# Fitting a minibinder to methylmalonyl-CoA epimerase

The surface our binder covers on Desulfosporosinus methylmalonyl-CoA epimerase spans a helix face, several strands and nearby loops, mixing hydrophobic and charged side chains. The binder has 83 residues and meets it mainly with its own strands and loops.

Target sequence: MDLQLKLDHLGIAVKNLDEAISVYLGLGLSCSQVETIPEQKVRTATLPLGDTNLELLEPMEDDSPVGKFLASRGGGIHHLALQVANIEEKLLELENSGLRLIDKIPRNGLGGSRVAFIHPQSTFNTLIELVQRRGQV

Starting design: MKEIEYEDGVPLAFEVNEDIGLWVLRRNYKGENGEKRVSLAFWDDDGDVYEVIIPEEKEKEFLEKLKKMTKEEAKKFLEEKEN

Co-folded model of the target and the binder:
């Protein structure tokens, strides 16, 4: 069993990125990066918090993945990501314990990471991502 | 199922058909020859997952078809299209 879980990030869908950044700055967070990803029609803001990040997600248009999420959910946490040391071992462990998976094998993620999603039915309608980060050398 | 190279990006989930509770996790793909594709992993509250991988330009039509289906129709359609 891999017991070295930690929170990698929270993805938070917002209608207006500048307003949301202002609110979170007022809460005492900082903003390290604002980025536009045109292929995904999303603007993002990274707000470091301890050893994790909040990642705010603003749709560039209503007809986009984040825009569609907002239309049905109104906003809020899109997903949370748990950092794992060995994603293959974790996936096998979870499946053997009876959890349903969206991804049975890892997929490529940002920055050379490896990722897999757990089916929300198993986690009380919370979309959870597992992330294995590349080691630093 | 063939191994497929995924493009670095943010996987994004949204509801495709509210009437039947159908959701999708969308990922940008890049094929081995650099062609743009998308991976669409569909789920509902039954715990089943159906993944299809299609050319990016076909995504909109694919999703629009699912918006109009009943639950039984969607499952049959996705089972037929699953990689």
């Amino acid at each position: 069993m891999d017991l070295q879980l930690k929170l990698d990030h929270l993805g938070i869908a917002v209608k207006n990125l500048d307003e949301a950044i202002s609110v979170y700055l007022g809460l005492g967070l900082s903003c390290s990066q604002v980025e536009t990803i045109p292929e995904q029609k999303v603007r993002t803001a990274t707000l470091p918090l301890g050893d994790t990040n909040l990642e705010l997600l603003e749709p560039m248009e209503d007809d986009s993945p984040v825009g569609k999420f907002l239309a049905s959910r109104g906003g809020g946490i899109h997903h949370l990501a748990l950092q794992v040391a060995n994603i293959e071992e974790k996936l096998l462990e979870l499946e053997n314990s009876g959890l349903r998976l969206i991804d049975k094998i890892p997929r490529n993620g940002l920055g050379g990471s490896r990722v897999a999603f757990i089916h929300p039915q198993s986690t009380f309608n919370t979309l959870i991502e597992l992330v294995q980060r590349r080691g630093q050398v | 199922m063939k191994e497929i190279e995924y493009e670095d990006g943010v996987p994004l989930a949204f509801e495709v058909n509210e009437d039947i509770g159908l959701w999708v996790l969308r990922r940008n793909y890049k094929g081995e020859n650099g062609e743009k594709r998308v991976s669409l992993a569909f789920w509902d509250d039954d715990g089943d997952v159906y993944e299809v991988i299609i050319p990016e330009e076909k995504e909109k039509e694919f999703l629009e078809k699912l918006k109009k289906m009943t639950k039984e129709e969607a499952k049959k359609f996705l089972e037929e299209k699953e990689n």

All structures here, and all verdicts on whether binding rises, falls or holds, are computed rather than measured. Each round tries one or two swaps on the working design, the best binder so far.

## The charged patch and the first loop

Round 1. Is R27→Y an upgrade?

Result: No, more of a predicted sidegrade, so arginine stays. Binder R27 forms a salt bridge with target D103 but lies near the positive R107. Tyrosine hydrogen-bonds to D103 and rests against it, R107 and F117, plausibly an even trade.

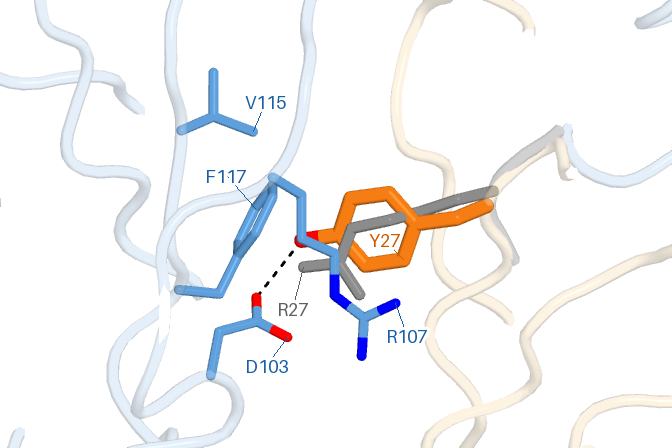
R27→Y near target D103, R107 and F117, with the old side chain gray, the new one orange and target residues blue. Each close-up shows one of several predicted models, with close polar atoms joined by dashes; some don't hold up in repeat predictions, and the text doesn't count them.

Round 2. Does binding rise after Y6→Q/D8→H?

Result: Yes, predicted binding rises, and both swaps enter the working design. Binder Y6 had contacted target R107 and N108, while D8 lay against G109. Now Q6 has no steady partner and H8 only grazes target L110, so the contacts do not explain the gain.

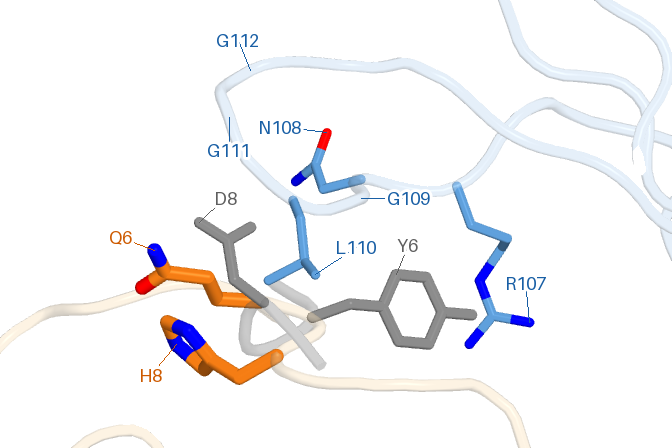
Y6→Q/D8→H beside the target stretch from R107 to G112.

## Across the binder's strands

Round 3. Does F14→E/W43→L retain, exceed or fall short of the working design's binding?

Result: It falls far short in the prediction. Binder F14 had rested on target P65, K68 and F69, and W43 on I102, H119 and P120. The variant cannot be placed reliably. Losing aromatic surface may be why, but neither swap can be blamed alone.

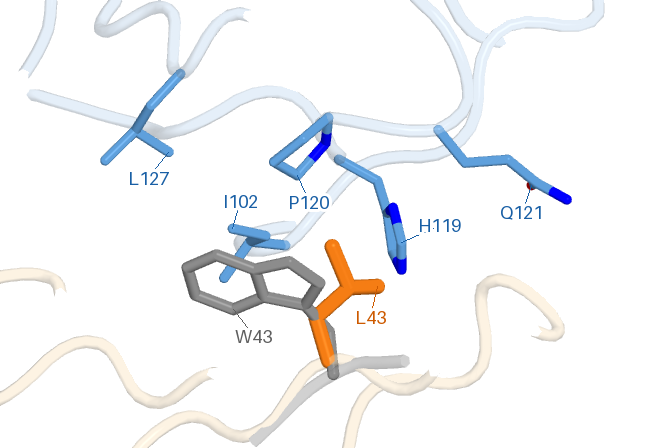
W43→L laid onto the earlier pose, near target I102, H119 and P120.

Round 4. Is the F14→Y variant a weaker or stronger partner?

Result: Apparently neither, as modelled, and F14 stays. Tyrosine meets the same target helix residues, P65, K68 and F69, although binder E15 loses touch with target S72. The ring seems to do the work, with little added by the hydroxyl.

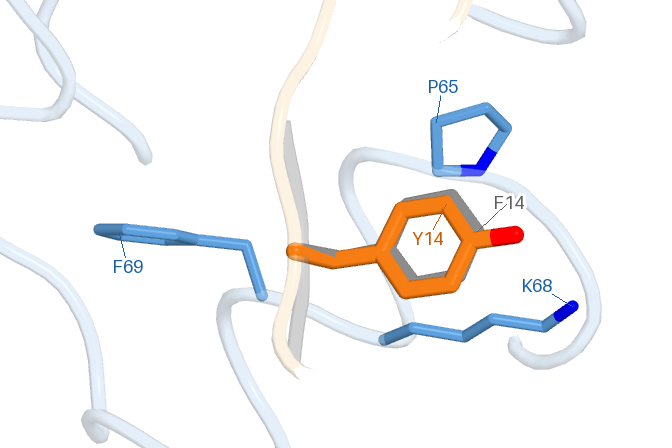
F14→Y beside target P65, K68 and F69.

Round 5. Is E7→S/F14→E enhancing, neutral or detrimental to affinity?

Result: Strongly detrimental to predicted affinity. No dependable pose emerges. Binder E7 had only skimmed target N108 to L110, whereas F14 sat against the helix. A charge in place of that ring is the likelier cause, as round 3 also suggests, though F14→E is never tested alone.

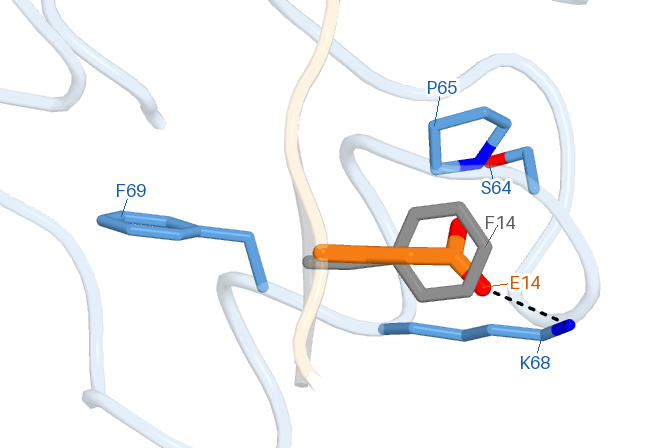
F14→E with target S64, P65, K68 and F69.

Round 6. What is your best estimate: does A41→Y/D48→Q strengthen, weaken or preserve binding?

Result: It weakens binding greatly, by this computed estimate. Binder A41 had only brushed target I102, and D48 likewise R100 and H119. Tyrosine might crowd the interface, but with paired swaps and no trustworthy pose, the cause stays open.

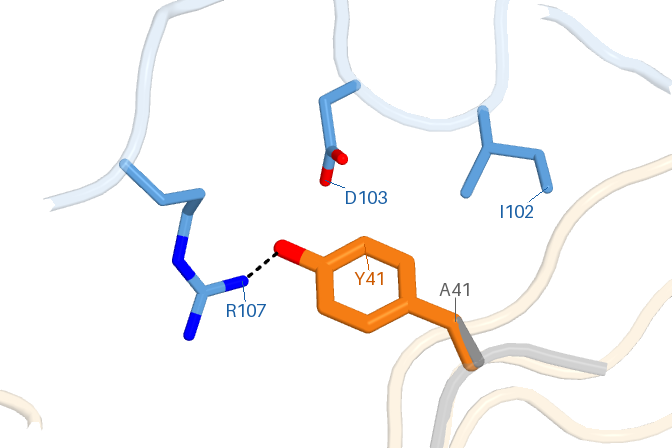
A41→Y near target I102, D103 and R107.

## Where the loop joins the sheet

Round 7. Is P11→A an upgrade?

Result: Yes, a predicted upgrade, and it is carried forward. Alanine lies against target F117 just as proline did. Elsewhere, binder V10 gains contact with target I37 and L110, and binder R26 hydrogen-bonds to the backbone of target E39. Removing proline's constraint may let the loop settle more snugly.

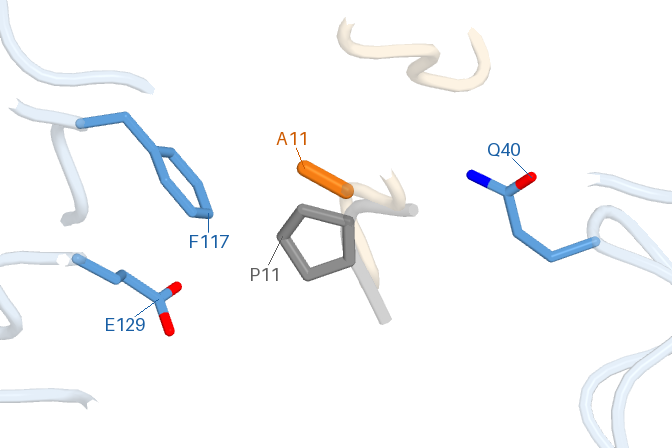
P11→A among target Q40, F117 and E129.

Round 8. Does binding rise after L12→W?

Result: No, predicted binding falls sharply. Binder L12 nestles among target Q40, V42, P65 and V66. Tryptophan reaches L57 and H78 and hydrogen-bonds to Q40, but binder V10 loses its I37 contact and Q40 backbone bond, and R26 its bond to target E39. The large ring appears to displace its neighbours.

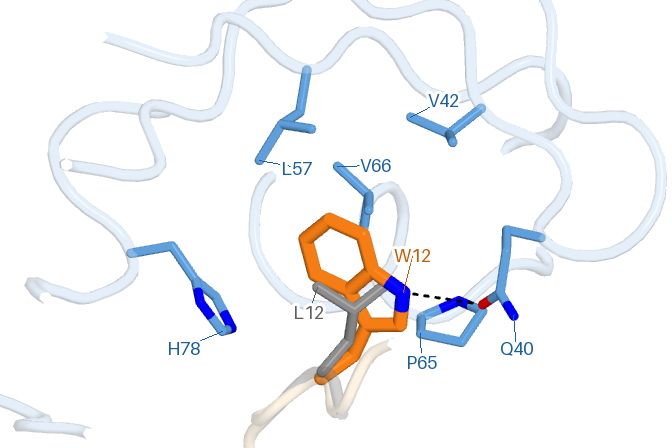
L12→W among target Q40, L57, P65, V66 and H78.

Round 9. Does G9→L/W23→D retain, exceed or fall short of the working design's binding?

Result: It is computed to fall far short. Binder position 9 makes only glancing contact either way. W23, on the second strand, had covered target F69 and R73, while aspartate offers just a salt bridge to R73. That probably cannot replace the ring, although losing glycine could also strain the loop.

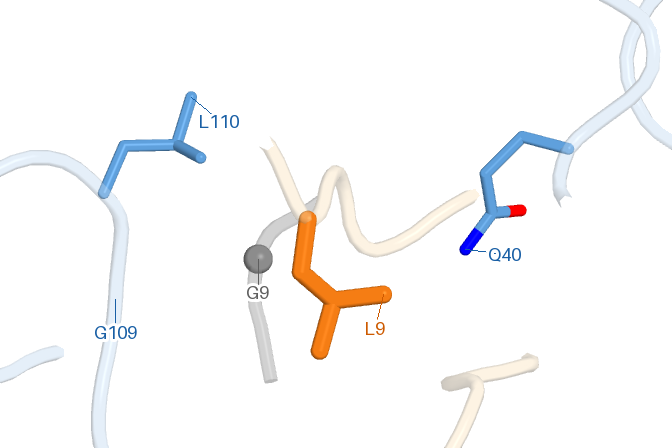
G9→L near target Q40, G109 and L110.

Round 10. Is the L12→R/R26→L variant a weaker or stronger partner?

Result: Much weaker, the prediction suggests. The variant has no reliable placement. One swap brings charge to leucine's largely hydrophobic site, and the other removes the binder R26 side chain that hydrogen-bonded to target E39 and Q40. Either could be costly.

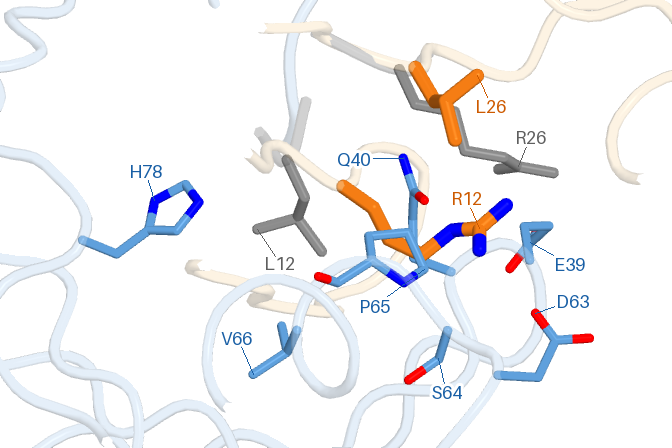
L12→R/R26→L laid onto the earlier pose, near target E39, Q40, P65 and V66.

Round 11. How would you classify A11→Y: enhancing, neutral or detrimental?

Result: Detrimental to modelled affinity. Tyrosine keeps alanine's contact with target F117, adds R107 and V115, and hydrogen-bonds to the N108 backbone. These contacts do not account for the decline, a reminder that touching more of the target need not help.

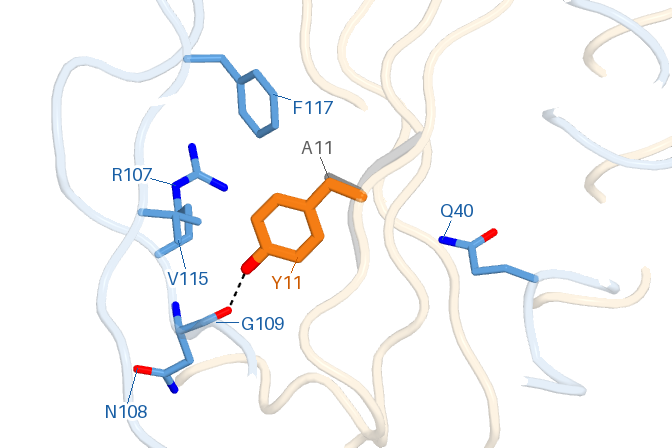
A11→Y beside target R107, N108, V115 and F117.

## Around target D103 and R107

Round 12. Would you estimate that E51→D strengthens, weakens or preserves binding?

Result: It weakens binding, by this prediction. Either acid, on the binder's fourth strand, forms a salt bridge with target R107, but with aspartate binder R27 no longer lies against R107. The shorter side chain may hold that target arginine less favorably.

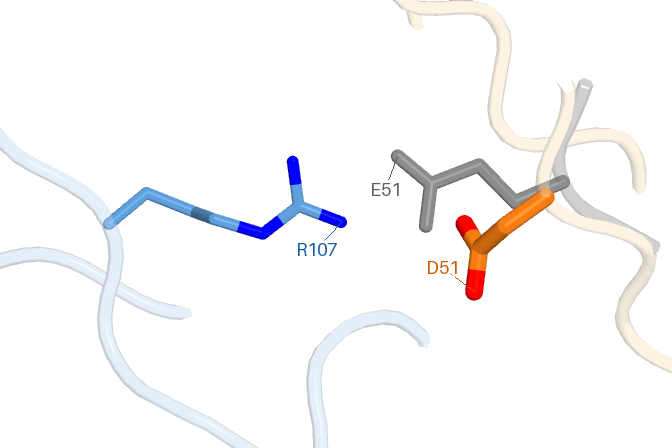
E51→D beside target R107.

Round 13. Is R27→N/L63→Q an upgrade?

Result: No, a large predicted downgrade. Binder N27 loses the salt bridge to target D103 and close contact with R107. Tyrosine gave up that bridge harmlessly in round 1, so reach may matter more than charge. Binder position 63 only grazes target K68 either way, though that swap could disturb the binder's own helix.

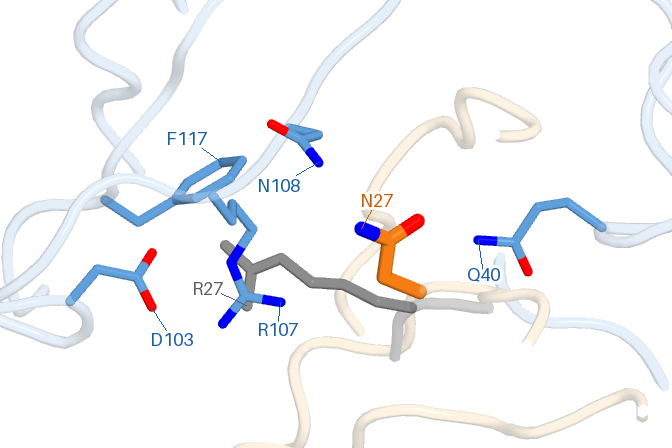
R27→N near target Q40, D103, R107 and N108.

Round 14. Does binding rise after V10→T/R27→K?

Result: No, computed binding falls steeply. Binder T10 keeps the backbone bond to target Q40 but loses valine's hydrophobic contacts with I37 and L110. Lysine still pairs with target D103 but no longer rests on R107, and binder R26 loses its hydrogen bonds to E39 and Q40. The swaps look conservative, and their shares of the loss cannot be separated.

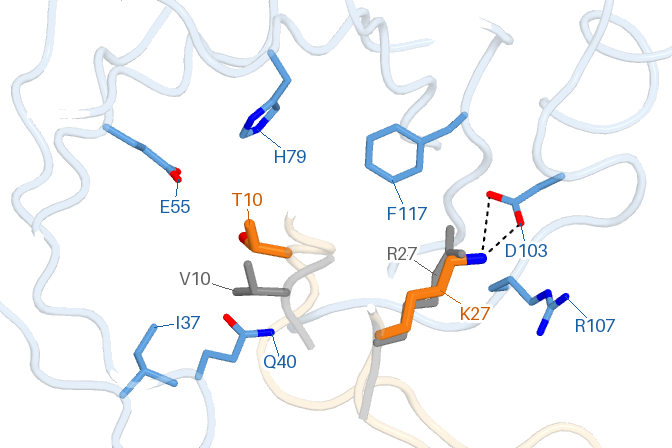
V10→T/R27→K with target I37, Q40, D103 and R107.

## Beside target P65 and V66

Round 15. Does L12→V retain, exceed or fall short of the working design's binding?

Result: It is predicted to fall short. Valine keeps target P65 and V66 and adds H78, but gives up Q40 and V42. Binder V10 also loses its hold on I37, Q40 and L110. New contacts from binder R26 and N28 apparently do not compensate.

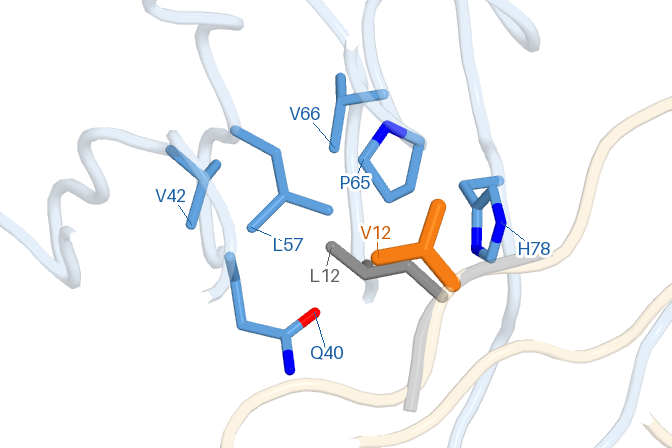
L12→V among target Q40, V42, P65, V66 and H78.

Round 16. Is the L12→K variant a weaker or stronger partner?

Result: Far weaker, it appears from the prediction. No convincing pose is found. With no second swap involved, this supports the suspicion from round 10 that positive charge suits the site beside target V42, P65 and V66 poorly.

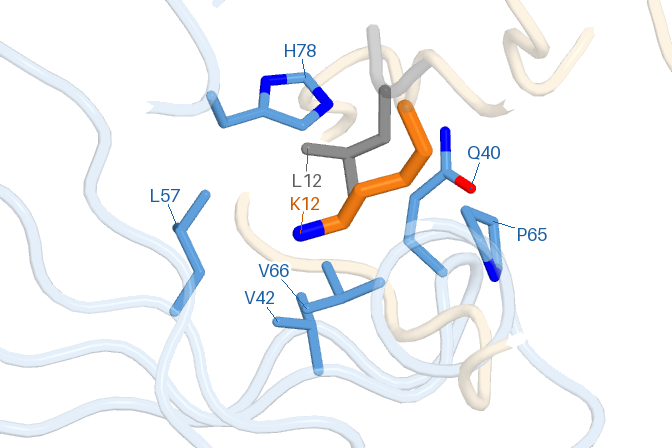
L12→K laid onto the earlier pose, near target V42, P65 and V66.

## The target's helix face and I102 patch

Round 17. Is E15→P/W43→F enhancing, neutral or detrimental?

Result: Enhancing for predicted affinity, and both swaps join the working design. Proline keeps glutamate's contact with target S72 and adds K68, while phenylalanine covers I102, H119 and P120 as tryptophan did. Binder E18 gains a hydrogen bond to S72, and D48 a salt bridge to R100 and a backbone bond to H119. These gains may outweigh binder F14 losing target F69 and D45 losing Q121, but neither swap earns the credit alone.

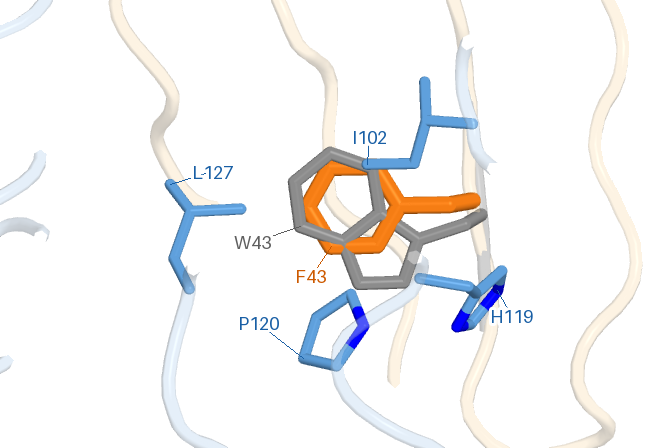
W43→F beside target I102, H119, P120 and L127.

Round 18. By your best estimate, does V10→I/A41→L strengthen, weaken or preserve binding?

Result: It preserves binding, by this computed estimate, and is not adopted. Isoleucine keeps valine's contacts and also leans on target Q40, while leucine reaches I102 more fully than alanine. The extra hydrophobic bulk seems tolerated without reward.

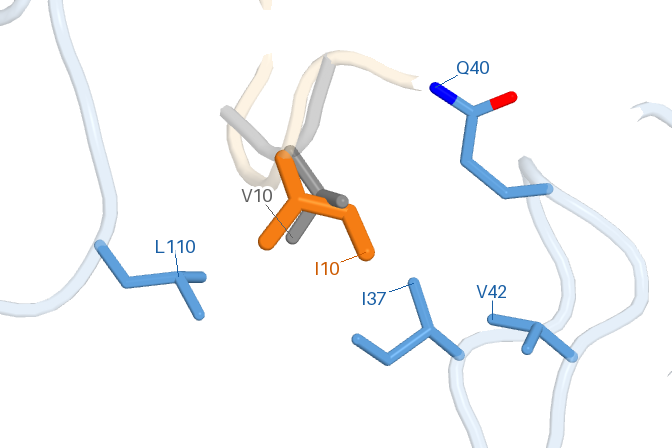
V10→I among target I37, Q40, V42 and L110.

Round 19. Is A41→Q an upgrade?

Result: No, a sidegrade in the prediction, so alanine stays. Where alanine only brushed target I102, glutamine settles against it and hydrogen-bonds to D103. The cost of taking a polar group out of water may cancel the benefit.

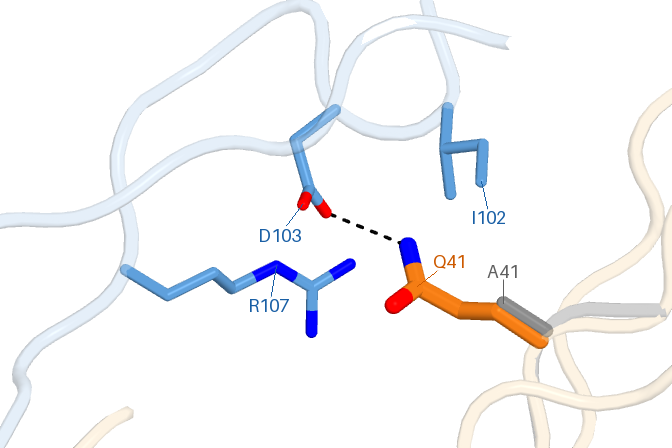
A41→Q near target I102, D103 and R107.

## The whole interface

The best design overall comes from round 17. It carries Y6→Q/D8→H/P11→A/E15→P/W43→F and is predicted to bind far better than the start, with a confidently modelled interface.

Final design: MKEIEQEHGVALAFPVNEDIGLWVLRRNYKGENGEKRVSLAFFDDDGDVYEVIIPEEKEKEFLEKLKKMTKEEAKKFLEEKEN

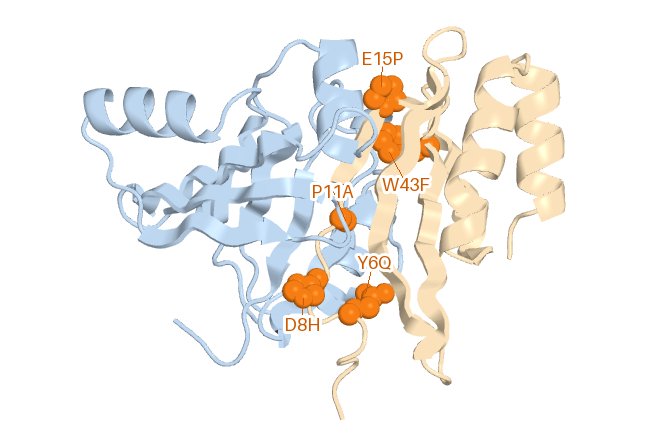
The final complex, with the target pale blue, the binder pale orange and side chains that differ from the start as orange spheres.

What does this target want from a binder? The predictions favor hydrophobic side chains of fitting size: leucine at binder position 12 against target P65 and V66, alanine at 11 over F117, and valine or isoleucine at 10 against I37 and L110. They also favor aromatic rings, with phenylalanine or tyrosine at 14 and tryptophan at 23 on the target helix, and phenylalanine at 43 by I102, H119 and P120. Much of the evidence for those rings comes from paired swaps.

The favored polar arrangement has binder R26 bonding to target E39 and Q40, a long side chain at 27 reaching D103 and R107, and glutamate rather than aspartate at 51 pairing with R107. Position 41 accepts alanine, leucine or glutamine.

The predictions argue against making binder position 12 larger, smaller or positively charged, and against tyrosine at 11. More tentatively, they discourage acids at 14 or 23 and tyrosine at 41. A new contact is best judged alongside what its neighbours lose.